A tyrosine on one helix of the target, a histidine kinase/HSP90-like ATPase domain-containing protein from Solirubrobacterales, meets both helices of a 92-residue minibinder. It lies beside a patch of leucines, with charged side chains around the rim. All structures and binding changes described here are computational predictions, not measurements.

Target sequence: MPTGTSISERVVELPATAAAAGIARRELAATPGIAGELGYKALLMTSELIAVFVADIEPRPERVLRLAIHVARERVRVEVAGDAPEVSPDALLHSRETPSLGGMGLQIVDRMADNWGVHSDDGAEIIWFELTR

Starting binder sequence: EEEEEEEEEEEKLKRLTKLFLKRVKYSIEETIEIGKDLIEYADNNNDNSPDSRKALKKEFAEYIKIRLPIILKKLREIFKLIIKVRRRRRRR

The two are predicted to dock like this:
């Protein structure tokens, strides 16, 4: 079922490097239809999704991440896709013994997002969150 | 042969230490950059009402409360790894 009127959609390729999170935040800040508390949450969580892919692996500047931002009247969805992270997102979220810095980001997303998830598509890992208003 | 094995273990510890420092540096630098970008976002959206400033402070504070303990836990786990490697070398 459609969830409402779409306001904007943005898809951007990012380098799989430390610079990616800043670029993603700038892309998100430029996206129409996001404001206030929802904007603050989206900036924080997008930064943490990127960290899952870059904080715990060696930089691979020849590789790219794909950022997709979908804004609708009642919902914002952000997806980050890239090569599978070294440790699965489920293991990162539930590990108490040796949390990676990327696993820290998923704990933040789990606490602050209205919904989030992970799926794989042809070798790529896609991690997403949603915020409702 | 034993010399090569000892050098290989030492190089692994150096790599782990360097990786750890790089990860901590990344985390600290990103926290600062995120804070700057949140302030800029609020300014660019003329979002300076008391309620908006309260929401900004609330969200960033919650973020920091989650992040800081995890960094400290990671530091402790790296020390455990270093101690474990040193015990293996003492068995010789």
């Amino acid at each position: 079922m459609p969830t409402g009127t779409s306001i904007s959609e943005r898809v951007v390729e990012l380098p799989a490097t430390a610079a990616a999170a800043g670029i993603a935040r700038r892309e998100l800040a430029a996206t129409p239809g996001i404001a206030g508390e929802l904007g603050y949450k989206a900036l924080l969580m997008t930064s943490e999704l990127i960290a899952v892919f870059v904080a715990d692996i060696e930089p691979r500047p020849e590789r790219v991440l794909r950022l997709a931002i979908h804004v609708a009247r009642e919902r914002v969805r952000v997806e980050v896709a890239g090569d599978a992270p070294e440790v699965s997102p489920d293991a990162l979220l539930h590990s108490r013994e040796t949390p990676s810095l990327g696993g820290m980001g998923l704990q933040i997303v789990d606490r602050m997002a209205d919904n989030w998830g992970v799926h794989s598509d042809d070798g790529a890992e896609i991690i997403w969150f949603e915020l409702t208003r | 042969e034993e010399e090569e094995e000892e050098e290989e273990e030492e190089e692994k510890l150096k790599r782990l230490t360097k990786l750890f420092l790089k990860r901590v540096k990344y985390s600290i630098e990103e926290t600062i950059e995120i804070g700057k970008d949140l302030i800029e976002y609020a300014d660019n959206n003329n979002d300076n009402s008391p309620d908006s400033r309260k929401a900004l402070k609330k969200e960033f504070a919650e973020y920091i409360k989650i992040r800081l303990p995890i960094i400290l836990k990671k530091l402790r786990e790296i020390f455990k790894l270093i101690i474990k490697v040193r015990r293996r070398r003492r068995r010789r």

In the starting complex this tyrosine, target Tyr40, is surrounded by binder Leu38, Tyr41, Ala42 and Leu56. The binder's first helix also engages target Arg25, while its second runs past target Leu44, Glu48 and Ile108. Every mutation is made in the binder, and each variant is compared with the reference, the best design up to that point.

Glu30→Val lowers predicted affinity relative to the starting reference. Glu30, in the first helix, forms a salt bridge with target Arg25, whereas the short, uncharged valine finds no lasting partner. Binder Glu33 takes up a bridge to the same arginine, apparently without making up the loss, and binder Tyr26 parts from target Val54 and Ala55.

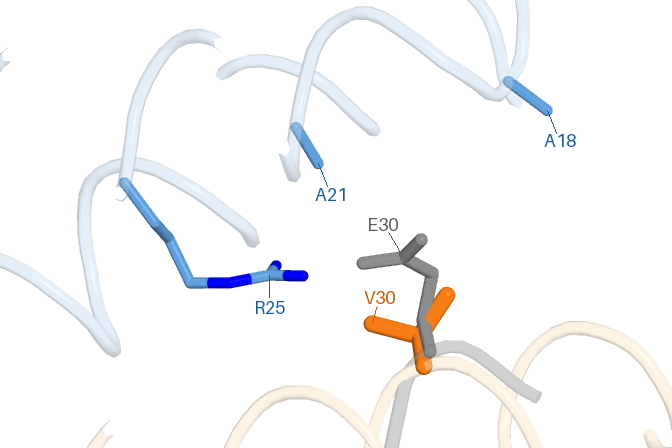
Glu30→Val with target Ala18, Ala21 and Arg25, showing the old side chain in gray, the new one in orange and target residues in blue. Here and below, any dashes link polar atoms that lie close in one sampled model; the text counts only contacts that most of the models share.

Following Leu56→Met, the complex is predicted to be more stable, and this variant becomes the reference. Both side chains rest against target Tyr40 from the second helix. Since the partner is unchanged, the gain may come from the flexible, unbranched methionine fitting the ring more closely.

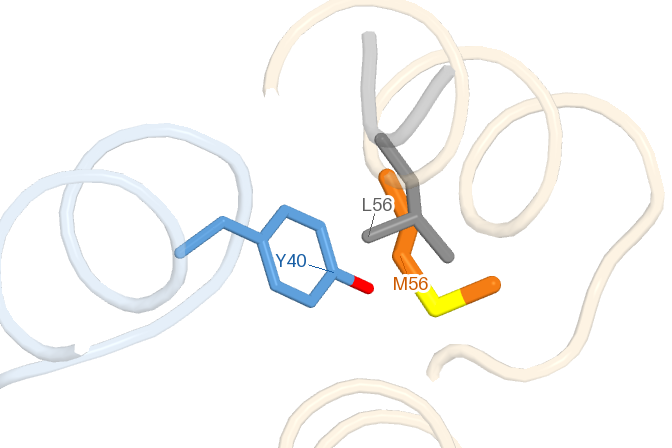
Leu56→Met beside target Tyr40.

Tyr41→Phe is likely neutral for binding, and the reference stands. The first-helix tyrosine donates or accepts hydrogen bonds at the backbone of target Ile34 and Ala35. Phenylalanine lacks the hydroxyl but still touches both residues and keeps the contacts with target Ala29, Gly39, Tyr40 and Leu43, suggesting that the ring does most of the work.

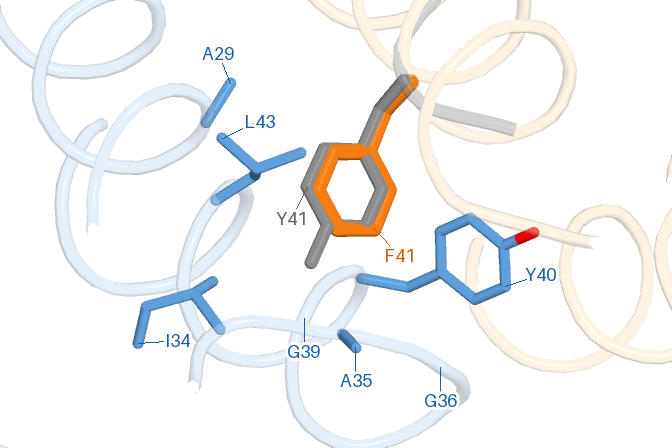
Tyr41→Phe among target Ala29, Ile34, Ala35, Tyr40 and Leu43.

Ile34→Phe gives what is predicted to be a far poorer binder than the reference. Binder Ile34 sits in the first helix against target Arg25 and Ser47. With phenylalanine there, the binder cannot be placed reliably on the target, plausibly because the rigid ring is too large for the space.

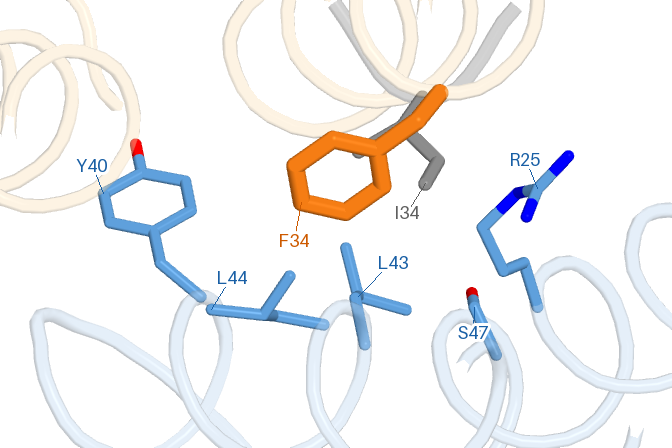
Ile34→Phe with target Arg25, Leu43, Leu44 and Ser47.

Should the binder carry Glu33→Tyr, its affinity is expected to hold steady. Glutamate and tyrosine alike only graze target Arg25 from this first-helix position, which seems too peripheral for charge or ring to matter. The mutation is not kept.

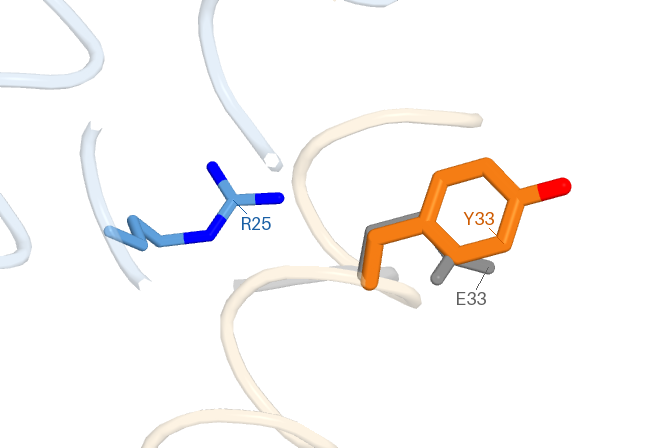
Glu33→Tyr near target Arg25.

The Leu38→Pro variant is modelled as a worse binder than the reference. Leucine contacts target Tyr40 and Leu43, but proline reaches only the tyrosine, which also loses its contacts with binder Ala42 and Ser52. Proline lacks the amide hydrogen needed for helical hydrogen bonding, so it may distort the first helix as well as offering less nonpolar surface.

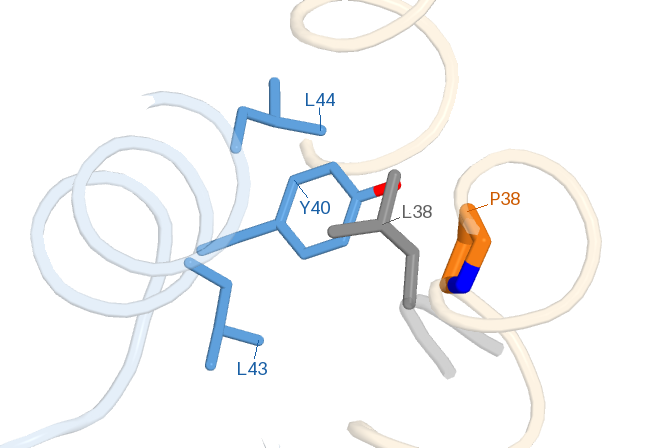
Leu38→Pro with target Tyr40, Leu43 and Leu44.

Lys74→Ala retains the predicted affinity of the reference, which stays in place. The second-helix lysine hydrogen-bonds to the backbone of target Thr98, while alanine merely brushes target Leu101. A bond from a flexible side chain to a loop probably contributes little when water can take its place.

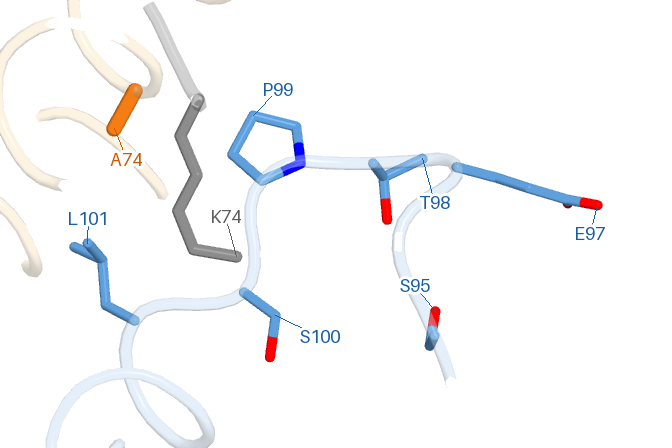
Lys74→Ala beside target Thr98, Pro99, Ser100 and Leu101.

After Phe20→Lys, the computed complex is more stable, and the mutation joins Met56 in the reference. The first-helix phenylalanine lies against target Pro99, whereas lysine makes no persistent contact. Binder Ile70 now meets that proline, and binder Lys74 hydrogen-bonds to its backbone and touches target Ser100, although second-helix contacts with target Gln107 and Met112 are lost. The benefit appears indirect, perhaps because removing the ring lets the target loop settle against the second helix.

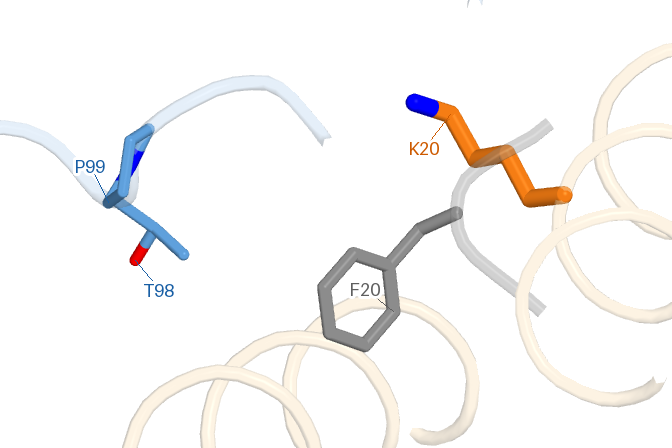
Phe20→Lys near target Thr98 and Pro99.

Leu81→Phe is predicted to be neutral for binding and is not carried forward. Neither side chain engages the target from this far along the second helix, so the added aromatic surface has no evident use.

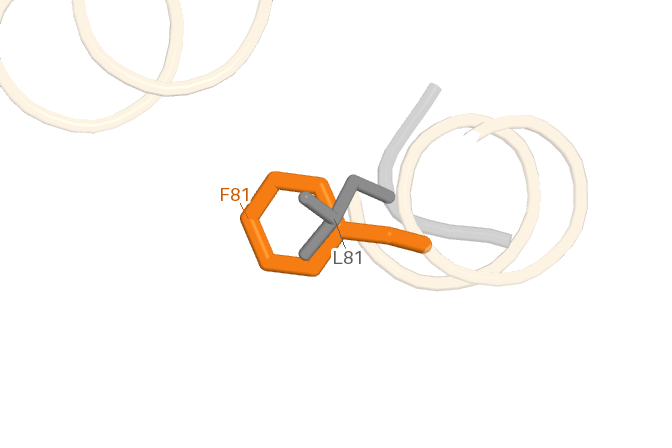
Leu81→Phe, with no target residue near enough to be drawn.

With Glu59→Arg, the design is predicted to bind more poorly than the reference. Glu59, in the second helix, touches target Glu37, Tyr40 and Lys41, putting like charges close together. Arginine turns that pairing into a salt bridge but loses the contact with target Lys41, whose positive charge may repel it. Binder Leu38 also parts from target Leu44, and binder Tyr41 from target Tyr40, so the new bridge seems to cost more in packing than it returns.

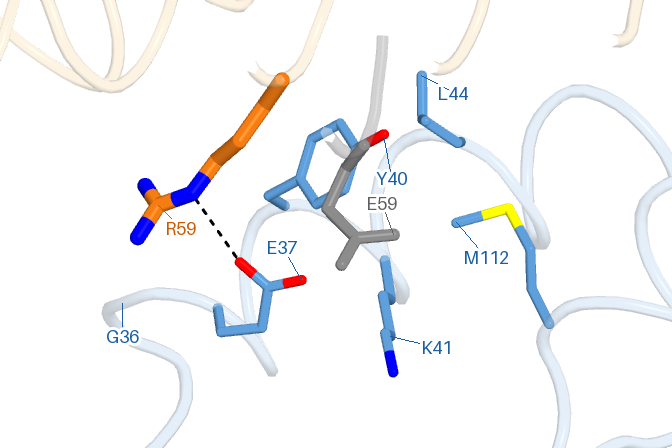
Glu59→Arg with target Glu37, Tyr40, Lys41 and Leu44.

If the binder instead carries Glu59→Met, its affinity is expected to stay level, and the reference is unchanged. Methionine removes the like-charge pairing and lies against target Tyr40, Lys41, Leu44 and Met112, while some contacts with the distant target loop lapse. Together with the arginine variant, this suggests that repulsion from target Glu37 is no great burden.

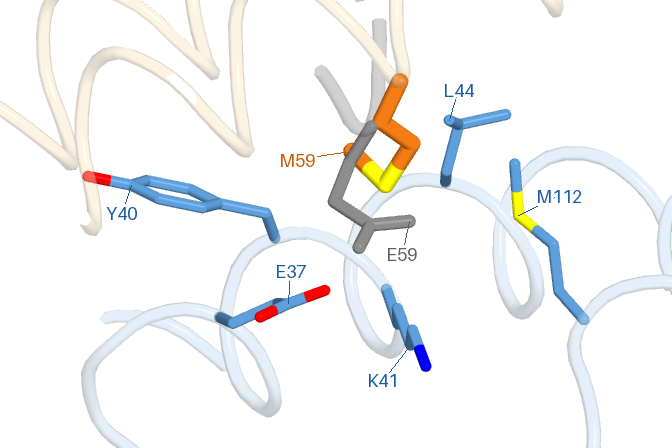
Glu59→Met among target Glu37, Tyr40, Lys41, Leu44 and Met112.

The Ile70→Val variant is computed to be as good a binder as the reference, without replacing it. The smaller second-helix side chain gives up target Pro99 but keeps target Met104. Binder Lys74 and Glu77 also lose hydrogen bonds to the target loop, another hint that these bonds are dispensable.

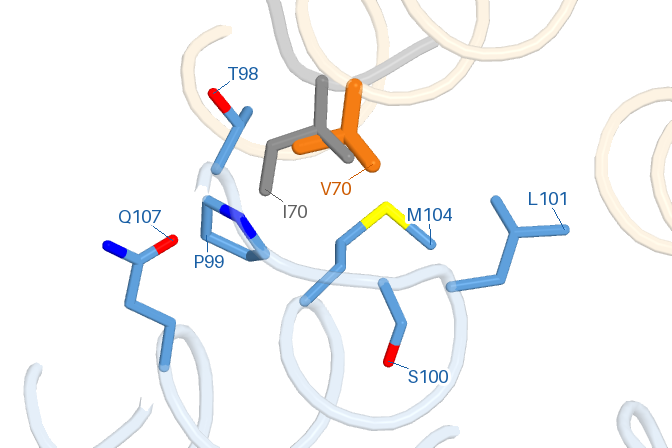
Ile70→Val with target Pro99, Leu101, Met104 and Gln107.

Ile70→Ala leaves predicted affinity at the level of the reference, so isoleucine stays. Even alanine reaches target Met104, and salt bridges form from binder Arg23 to target Asp56 and from binder Glu62 to target Arg111. Either bulk here matters little or these shifts compensate for its loss.

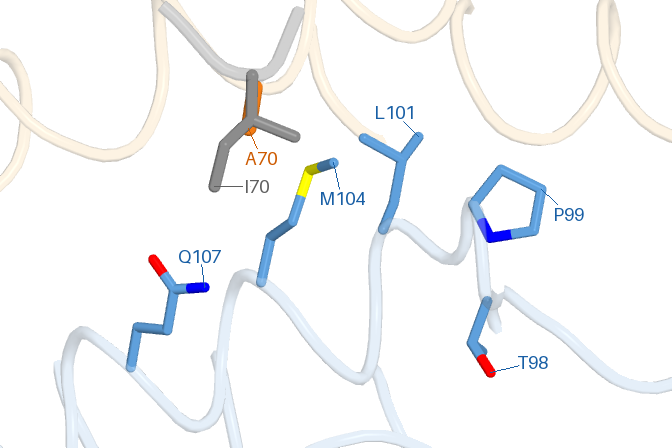
Ile70→Ala near target Thr98, Pro99 and Met104.

Following Asn45→Ile, the modelled complex is less stable. Asparagine, at the end of the first helix, only skims target Ala29, and isoleucine has no regular partner. Binder Ile70 loses target Pro99, but that loss is tolerated in other variants, so the contacts do not explain the decline.

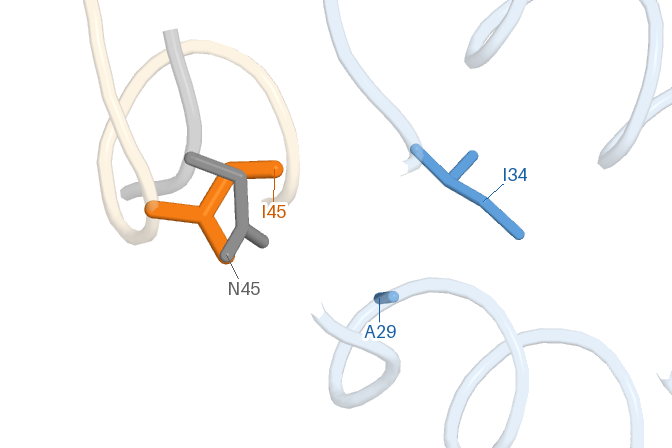
Asn45→Ile near target Ala29 and Ile34.

Ile34→Met is predicted to be detrimental to binding. Methionine keeps the contact with target Arg25 and trades target Ser47 for Leu43 and Leu44. Reaching more hydrophobic partners does not help, which suggests that the compact, branched shape of isoleucine suits this space better than a longer, flexible chain.

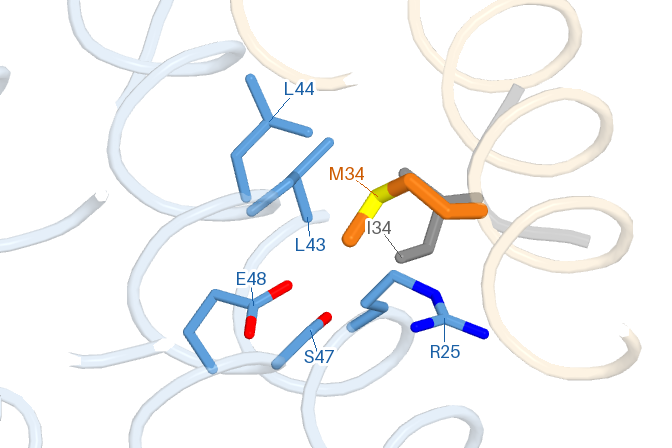
Ile34→Met with target Arg25, Leu43, Leu44 and Ser47.

Asn46→Tyr yields a far poorer predicted binder than the reference. Asn46 lies in the loop between the binder's helices and has no sustained contact with the target. Tyrosine reaches target Gly36, but binder Tyr41 loses its hydrogen bond to the backbone of target Ile34, and binder Ala42 and Ser52 let go of target Tyr40. Asparagine readily adopts turn conformations that tyrosine disfavors, so the mutation may reshape the loop and disturb its neighbors.

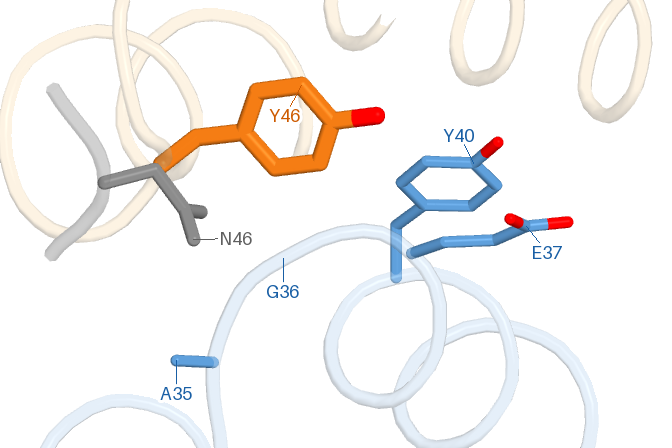
Asn46→Tyr beside target Ala35, Gly36, Glu37 and Tyr40.

Should the binder carry Ile34→Trp, its affinity is expected to fall sharply. The fit of isoleucine against target Arg25 and Ser47 gives way to a complex with no dependable arrangement. As with phenylalanine, a bulky ring probably keeps the first helix from seating.

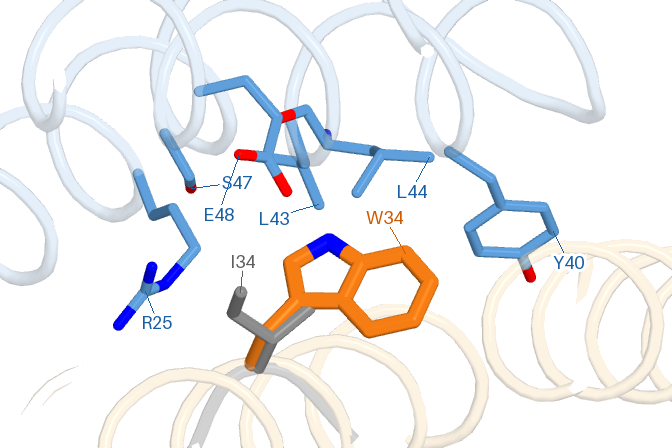
Ile34→Trp among target Arg25, Leu43, Leu44, Ser47 and Glu48.

The Tyr63→Trp variant is modelled as a better binder and becomes the reference. Like tyrosine, tryptophan lies against target Leu44 and Ile108 from the second helix and hydrogen-bonds to target Glu48. It also reaches target Met112, as binder Ile66 now does. The larger indole seems to cover more of this hydrophobic patch while its NH stands in for the hydroxyl.

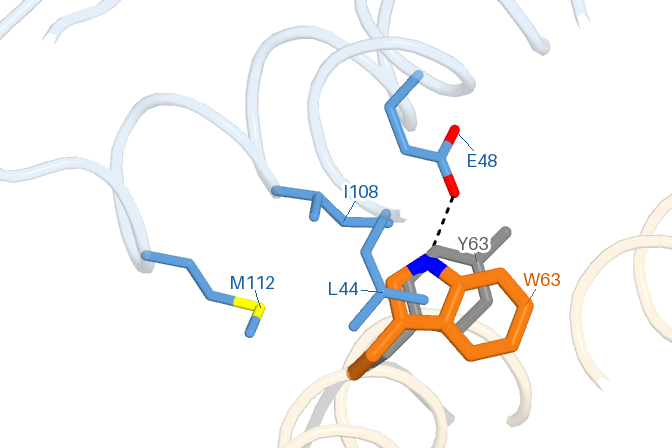
Tyr63→Trp with target Leu44, Glu48, Ile108 and Met112.

Asn45→Ser preserves the predicted affinity of the reference and is not adopted. Neither residue holds a contact with the target. Given the earlier decline with isoleucine, this helix end may prefer a small polar side chain for the sake of the binder's own conformation.

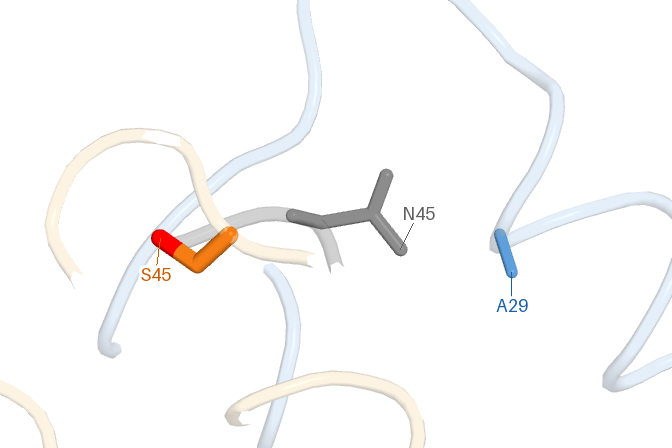
Asn45→Ser near target Ala29.

The best design overall carries Phe20→Lys + Leu56→Met + Tyr63→Trp. It is predicted to bind far better than the starting design, and its interface is modelled with confidence.

Final binder sequence: EEEEEEEEEEEKLKRLTKLKLKRVKYSIEETIEIGKDLIEYADNNNDNSPDSRKAMKKEFAEWIKIRLPIILKKLREIFKLIIKVRRRRRRR

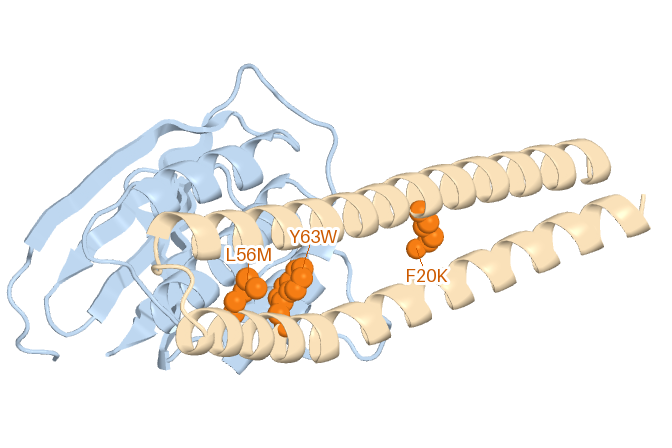
The whole final complex, with the target in pale blue, the binder in pale orange and the side chains of binder Lys20, Met56 and Trp63 as orange spheres.

The predictions favor a binder that fits closely around target Tyr40 and covers the adjoining hydrophobic patch. On the first helix, that means compact isoleucine at position 34, leucine at 38 and an aromatic ring at 41, with glutamate at 30 to pair with target Arg25. On the second, it means methionine at 56 against target Tyr40 and tryptophan at 63, spanning target Leu44, Ile108 and Met112 while hydrogen-bonding to target Glu48. Near the target loop around Pro99, lysine is preferred to phenylalanine at binder position 20, whereas positions 33, 70, 74 and 81 tolerate the mutations tried.

The predictions disfavor longer side chains at binder position 34, especially rings, along with proline at 38 and arginine at 59, despite its salt bridge. They also argue against isoleucine at 45 and tyrosine at 46, and for keeping small polar residues where the binder turns between its helices.